# A nanobody against an Erysipelotrichales copper chaperone

This nanobody covers parts of two helices and an adjoining loop on a copper chaperone from Erysipelotrichales, a surface mixing acidic side chains with small and aromatic ones. Every structure and binding effect here comes from computational prediction, not measurement.

Target, possibly one domain of the protein: MKLTTYTVEGMTCMHCVHHVTTALKEVPGVSDAKVSLAEKTALVSADETVGFAALKASVEDAGYQLIQK

Starting nanobody: QVQLQESGGGLVQAGGSLRLSCAASGGTSSIAYMAWFRQAPGKAREFAAGINVRFGWTDYEDSVKGRFTISRDNAKNTMYLQMNSLKPEDTAVYYCAAKNSRRYSDIFDEDKYDYWGKGTQVTVSS

Folding the sequences together gives this model.
Amino acid sequence: MKLTTYTVEGMTCMHCVHHVTTALKEVPGVSDAKVSLAEKTALVSADETVGFAALKASVEDAGYQLIQK
Amino acid sequence: QVQLQESGGGLVQAGGSLRLSCAASGGTSSIAYMAWFRQAPGKAREFAAGINVRFGWTDYEDSVKGRFTISRDNAKNTMYLQMNSLKPEDTAVYYCAAKNSRRYSDIFDEDKYDYWGKGTQVTVSS
């Protein structure tokens, strides 16, 4: 398992936090995602094989932006 | 080109139900979000309900929550709006709209929608 922190843009409320959390957890190999509205971050626990591109694509389909720090 | 075609409008008594359909055709693979807007006589066109194409998450204007249900059949590229417990204030032209932009913050802004149907009249009599 690898922990990675990403920046999330476009969140304005806790409803948005739920969207981003769900989108990240739907990516195969993700075990957990902790999303912070205040910090504009997502802490993602995932297999080493999970790439940024898959996470980014899922978050973008949910209506937000994922940025690699 | 993406084309949107509404159907199912009509005249109904208060308390009644209608089901609207919006069939999408053309290059629909880029559509990220679909919505129903409505325009009551003498008023601005406003968001009523919407659906995220990939995740199926729905959004509703407060005045229609619990009465309207939006859904989508991915295989048919068709969006539906089930309207129950209709009130005279629901009288409007209902427009199907779709946008390529994935930005969730834009869903209420009609200027952010790329494709529009011609609209279907819904009239609710007292």

Numbering is sequential along each chain, without an antibody scheme. The binder uses Asn52, Arg54, Phe55 and Trp57 in CDR2, plus Arg102 and Tyr104 in CDR3. All changes are in the binder, and each mutant is built on and compared with the baseline, the best design so far.

## CDR3 and position 57 of CDR2

The change p.Arg103Ser shortens a side chain that only grazes target Gly63 and Gln65. On this prediction, it would make binding weaker. No reliable pose emerges, and such light contacts don't explain the loss.

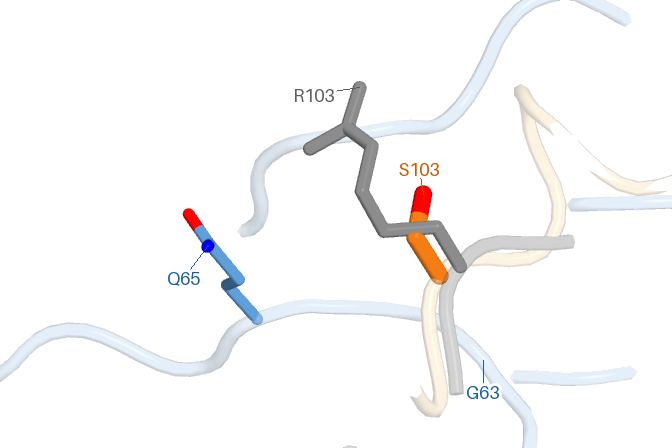
Position 103 in p.Arg103Ser, with the old side chain gray, the new one orange, and target Gly63 and Gln65 blue. Throughout, dashed lines are the polar contacts of just the one model drawn; the text counts only contacts that most of the models share.

Next, p.Trp57Pro replaces a ring lying against target His19, Thr22 and Ala62. The predicted direction for binding is downward. The binder's placement is uncertain; proline probably sacrifices packing and may distort the backbone.

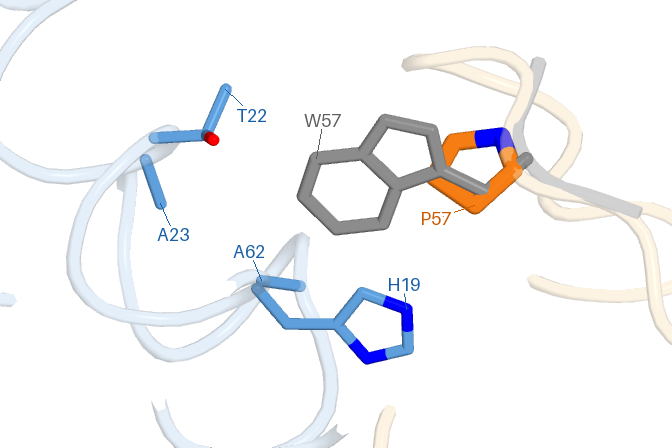
The p.Trp57Pro mutant on the earlier pose, with target His19, Thr22 and Ala62.

In p.Arg102Lys, the original arginine rests against target Glu60 and Asp61, forming a salt bridge with the latter. The computation predicts stronger binding, so this becomes the baseline. Lysine keeps the bridge and the Glu60 contact, suggesting that a smaller cation suffices. Elsewhere, binder Arg54 trades target Ser58 for a salt bridge to Glu26, and binder Tyr104 now reaches target Cys16.

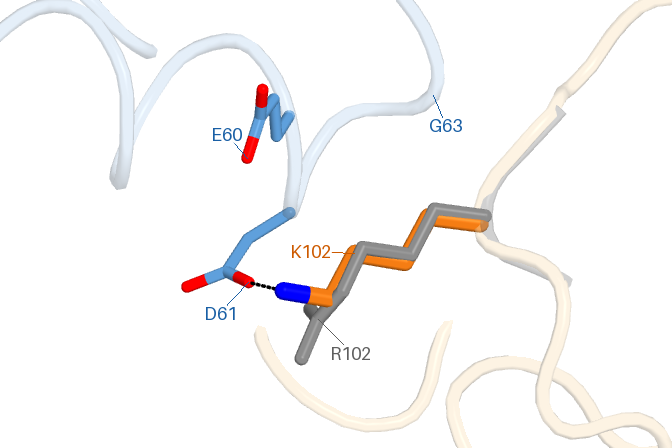
A view of p.Arg102Lys with target Glu60, Asp61 and Gly63.

## Around target Asp61 and the adjoining loop

Take p.Asn52Asp + p.Phe55Tyr + p.Asp59Tyr. Asn52 hydrogen-bonds to target Asp61's backbone, Phe55 covers target Ala23, Glu26, Asp61 and Ala62, and Asp59 brushes target His15. This binder is expected to grip far worse. It has no dependable pose, perhaps because the acidic patch repels Asp52, though no change is isolated.

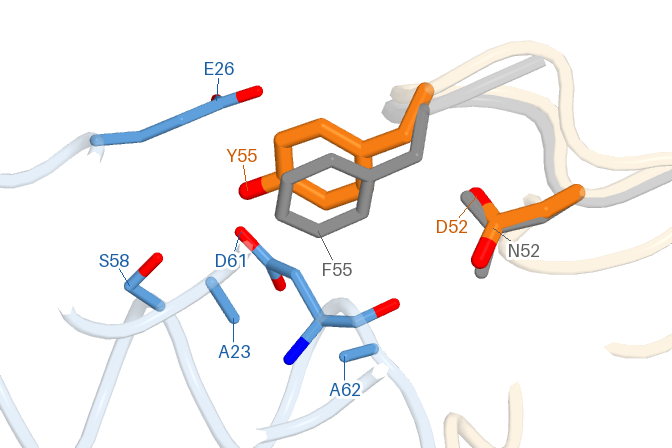
Changes p.Asn52Asp + p.Phe55Tyr over the earlier pose, near target Glu26, Asp61 and Ala62.

The mutant p.Asn52Ala + p.Arg54Phe + p.Tyr104Gly alters that same asparagine and the arginine bridging target Glu26 and Asp61. Tyr104 nestles against target Cys16, His19, Gly63 and Tyr64, with a backbone-to-backbone hydrogen bond to Gly63. Here the modelled interaction is greatly weakened. New contacts are unclear, and all three losses could contribute.

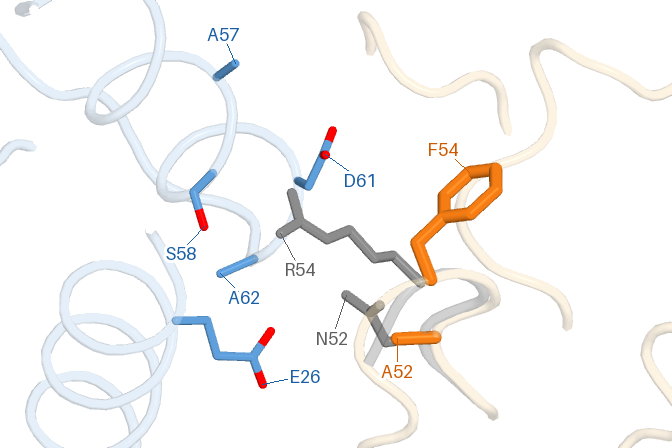
Changes p.Asn52Ala + p.Arg54Phe on the earlier pose, with target Glu26, Ser58 and Asp61.

Alone, p.Tyr104Gly removes just the ring beside the target loop. By this prediction, binding would be weaker. No clear pose results, and lost packing or extra flexibility may be responsible. The preceding mutant's larger drop suggests that its CDR2 changes also cost something.

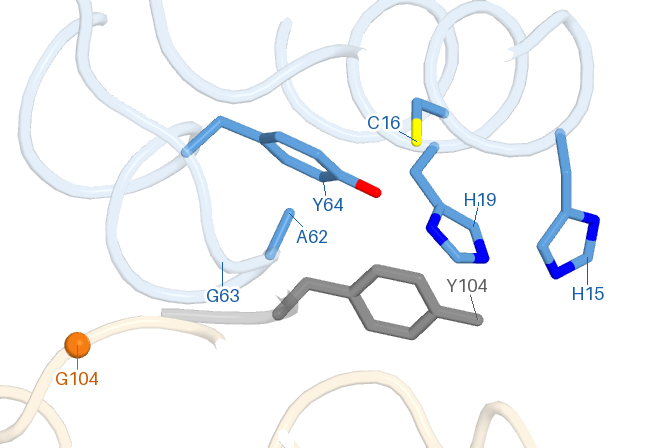
The p.Tyr104Gly mutant over the earlier pose, with target Cys16, His19, Gly63 and Tyr64.

With p.Phe55Leu + p.Arg103Ile + p.Tyr104Asn, the ring over target Ala23 changes along with both residues beside target Gly63. Predicted binding heads sharply downward. The geometry is unresolved, but losing two aromatic surfaces is a plausible cause.

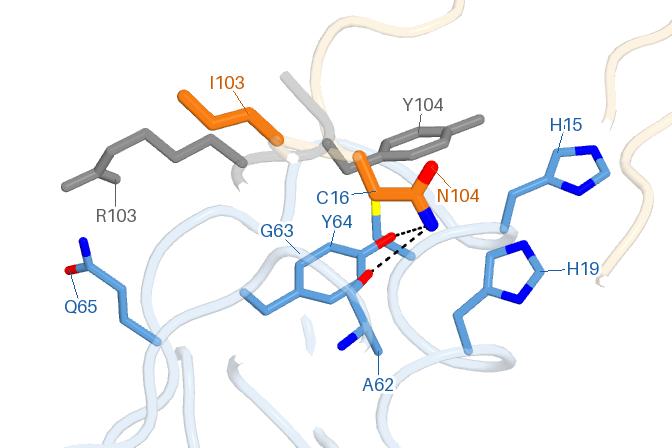
Changes p.Arg103Ile + p.Tyr104Asn beside target His19, Gly63, Tyr64 and Gln65.

The single change p.Arg54Met neutralizes the partner of target Glu26 and Asp61. The calculation predicts much weaker binding and yields no trustworthy pose. Methionine is also long and flexible, so arginine's charged, hydrogen-bonding tip is probably what matters.

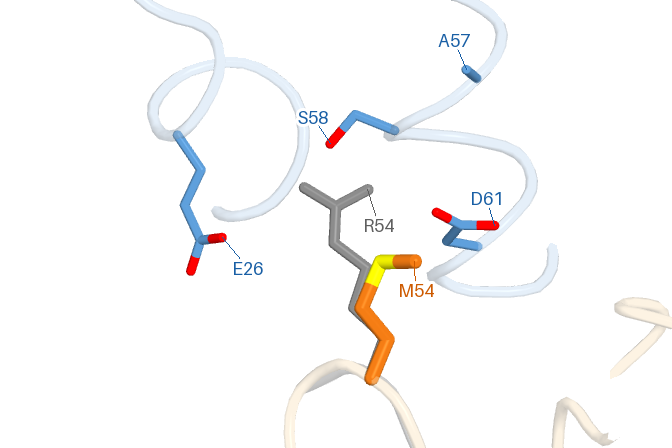
The p.Arg54Met mutant on the earlier pose, near target Glu26 and Asp61.

In p.Phe55Arg + p.Arg103Asn + p.Tyr104Met, the outgoing residues again face target Ala23 and the Gly63 loop. The predicted grip is worse. No placement is convincing; flexible chains may substitute poorly for flat rings.

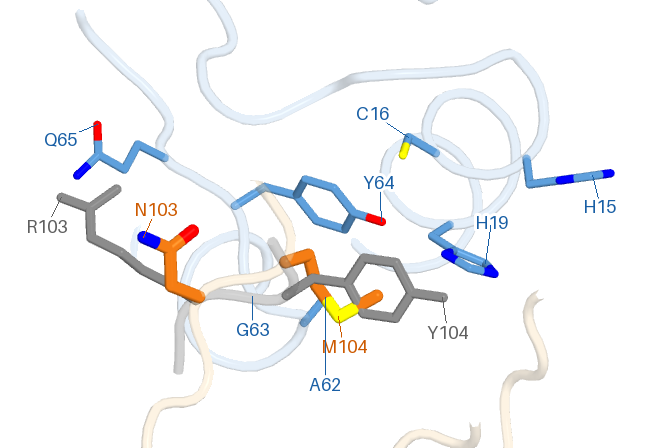
Changes p.Arg103Asn + p.Tyr104Met with target His19, Gly63, Tyr64 and Gln65.

The combination p.Phe55Asp + p.Arg103Asp + p.Tyr104Ala acts on those same contacts. In this variant, the computed interaction is severely weakened. Without a firm pose, I can only infer that shedding rings and adding acids near an acidic surface both hurt.

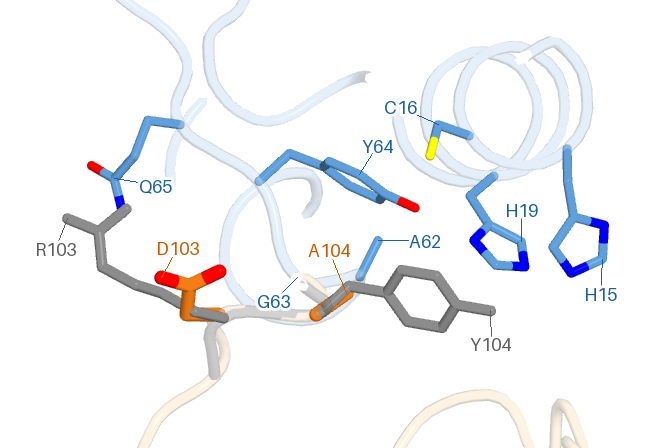
Changes p.Arg103Asp + p.Tyr104Ala over the earlier pose, with target His19, Gly63 and Tyr64.

Now consider p.Asn52Ala + p.Arg54Lys + p.Tyr104Ile, replacing two partners of target Asp61 and the ring against target Tyr64. On this prediction, binding would be far weaker. The new contacts are unknown, but keeping a positive charge at 54 is apparently not enough in this combination.

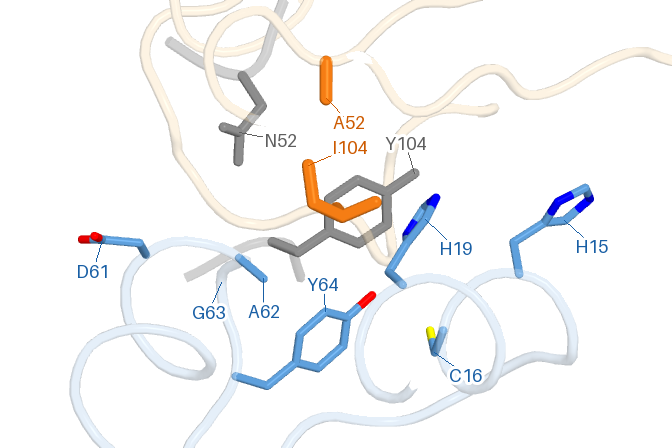
Changes p.Asn52Ala + p.Tyr104Ile near target His19, Asp61 and Tyr64.

## CDR2 against the helices

The change p.Asn52Arg swaps out the small amide bonded to target Asp61's backbone. The expected direction for binding is steeply downward. No settled pose appears; despite its complementary charge, arginine may be too long for this close contact.

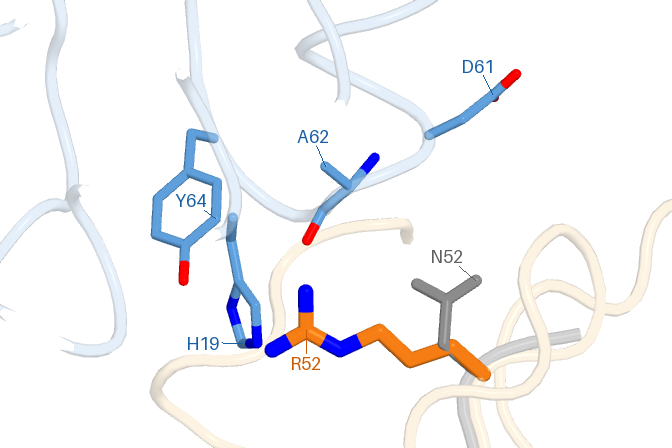
The p.Asn52Arg mutant on the earlier pose, with target His19, Asp61 and Ala62.

With p.Phe55Pro, the binder gives up the ring spanning target Ala23, Glu26, Asp61 and Ala62. Binding is predicted to weaken greatly. The complex is poorly defined, and lost packing cannot be separated from proline's backbone constraint.

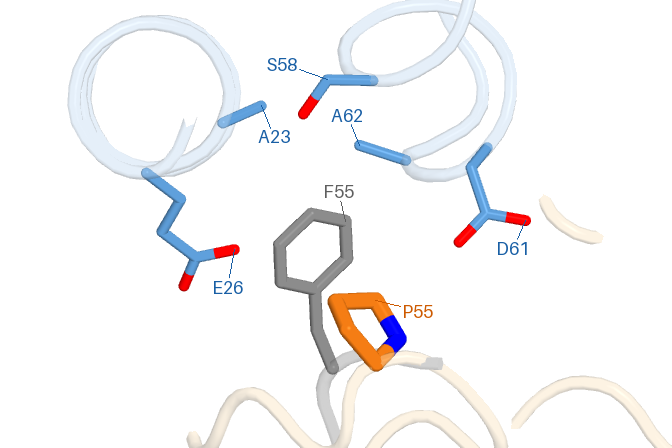
A view of p.Phe55Pro with target Ala23, Glu26, Asp61 and Ala62.

Nearby, p.Trp57Ser puts a small polar residue where the indole meets target His19, Thr22 and Ala62. This binder's modelled grip is far worse, and its position uncertain. Together with the proline result at 57, this suggests that the patch needs a broad nonpolar cover.

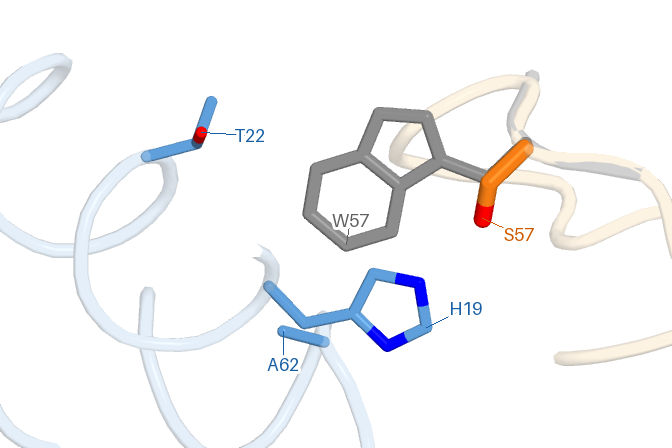
The p.Trp57Ser mutant over the earlier pose, with target His19, Thr22 and Ala62.

## Across CDR2 and CDR3

The mutant p.Arg54Tyr + p.Asp59Glu + p.Tyr104Trp involves the bridges to target Glu26 and Asp61, the faint touch on target His15, and the packing on the target loop. The predicted interaction is greatly weakened. No pose is credible, and since losing Arg54 could suffice, tryptophan at 104 can't be judged separately.

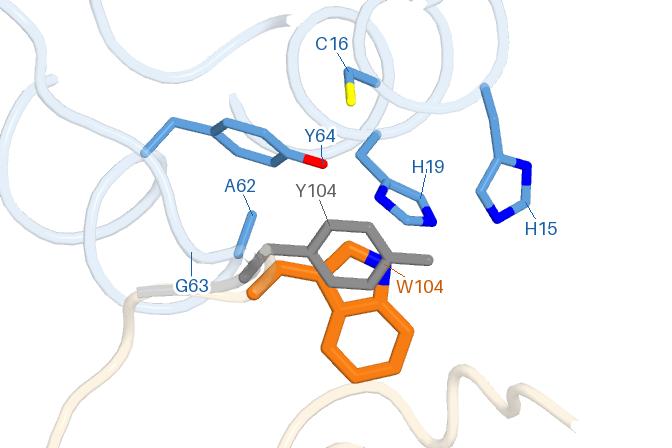
The p.Tyr104Trp change on the earlier pose, near target Cys16, His19 and Tyr64.

In p.Phe55His + p.Lys102Arg + p.Tyr104Arg, the rings against target Ala23 and Tyr64 change, and the lysine paired with target Asp61 reverts. According to the prediction, binding would be much weaker. The arrangement is unresolved; the reversion undoes an earlier gain, and more polar replacements for the rings probably add to the cost.

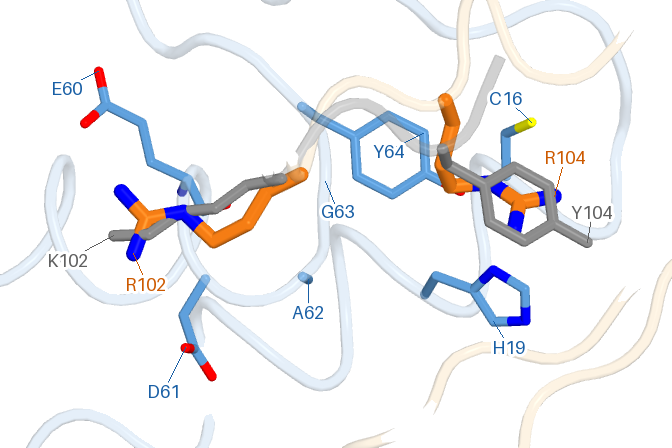
Changes p.Lys102Arg + p.Tyr104Arg with target His19, Glu60, Asp61 and Tyr64.

For p.Trp57Phe + p.Thr58Lys + p.Arg103Lys, Trp57 starts against target His19, Thr22 and Ala62, Thr58 has no consistent partner, and Arg103 skims target Gly63 and Gln65. Predicted binding moves sharply upward, and all three changes join Lys102 in the baseline.

Phe57 covers the same residues, Lys58 makes no lasting contact, and Lys103 just brushes target Gly63. The smaller ring may fit better, or added positive charge may suit the acidic surface, but the contacts neither explain the gain nor single out a change.

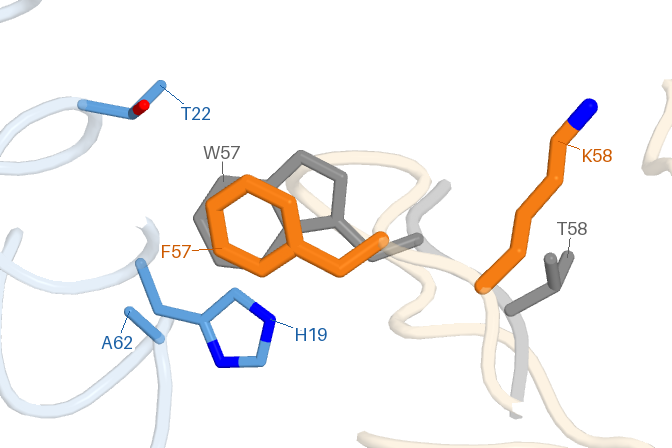
Changes p.Trp57Phe + p.Thr58Lys with target His19, Thr22 and Ala62.

Next, p.Arg54Val + p.Lys103Thr + p.Tyr104Ile places branched residues at the bridges to target Glu26 and Asp61 and at both positions beside target Gly63. The computation predicts far weaker binding. Val54 touches target Asp61 with neither bridge, and Thr103 still grazes target Gly63. Ile104 keeps the backbone bond and loop packing but loses target Cys16 and His19. Missing charge and shorter reach are the likely causes.

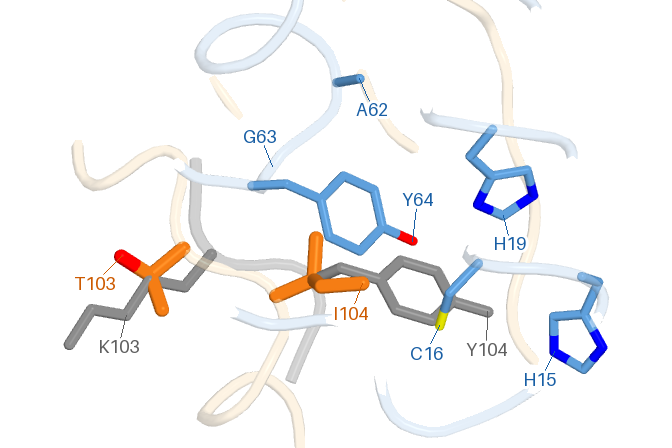
Changes p.Lys103Thr + p.Tyr104Ile with target Cys16, His19, Gly63 and Tyr64.

The combination p.Arg54His + p.Phe55Trp + p.Phe57Trp replaces the bridging arginine and both rings flanking target Ala62. This binder is predicted to grip far worse. His54 and Trp55 hydrogen-bond to target Asp61, and both tryptophans retain most or all of the earlier packing. However, position 54's salt bridges vanish, binder Asn52 loses its hydrogen bond, and binder Lys102 leaves target Glu60. Bulkier rings may displace their neighbours, compounding the lost charge.

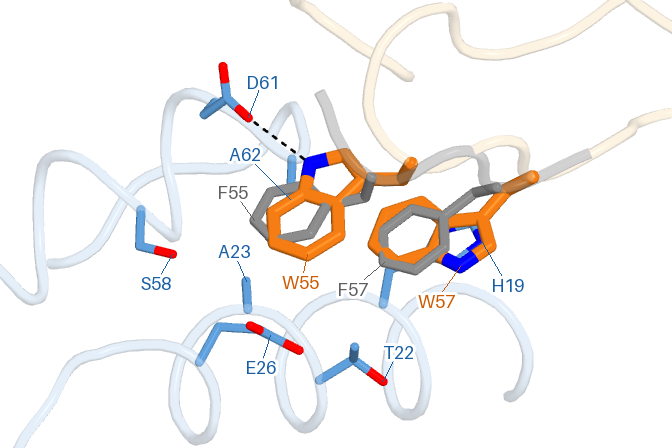
Changes p.Phe55Trp + p.Phe57Trp with target His19, Ala23, Glu26, Asp61 and Ala62.

## The whole interface

The best design is p.Trp57Phe + p.Thr58Lys + p.Arg102Lys + p.Arg103Lys. Its predicted binding is far better than the starting design's, with moderate confidence in the interface.

Final sequence: QVQLQESGGGLVQAGGSLRLSCAASGGTSSIAYMAWFRQAPGKAREFAAGINVRFGFKDYEDSVKGRFTISRDNAKNTMYLQMNSLKPEDTAVYYCAAKNSKKYSDIFDEDKYDYWGKGTQVTVSS

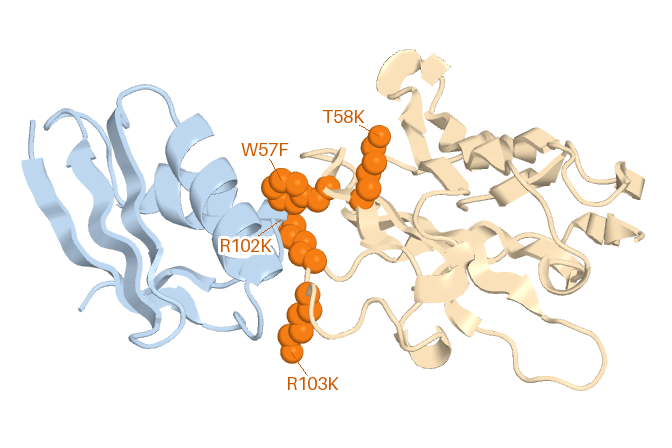
The final complex, with the target pale blue, the binder pale orange, and side chains differing from the start as orange spheres.

The predictions favor surrounding target Asp61 with a compact hydrogen-bonding residue, binder Asn52, and two cations: Arg54, which also reaches target Glu26, and Lys102. They favor aromatic packing alongside, with binder Phe55 and Phe57 on the helices and Tyr104 spanning target Cys16, His19 and the loop. Phe57, Lys58 and Lys103 are supported only as a set, so keep them together.

The same predictions argue against neutralizing position 54, putting arginine at 52 or serine at 103, and trading the rings for proline or tiny residues. New acids near the acidic patch also look unfavorable, though that evidence comes only from combined changes.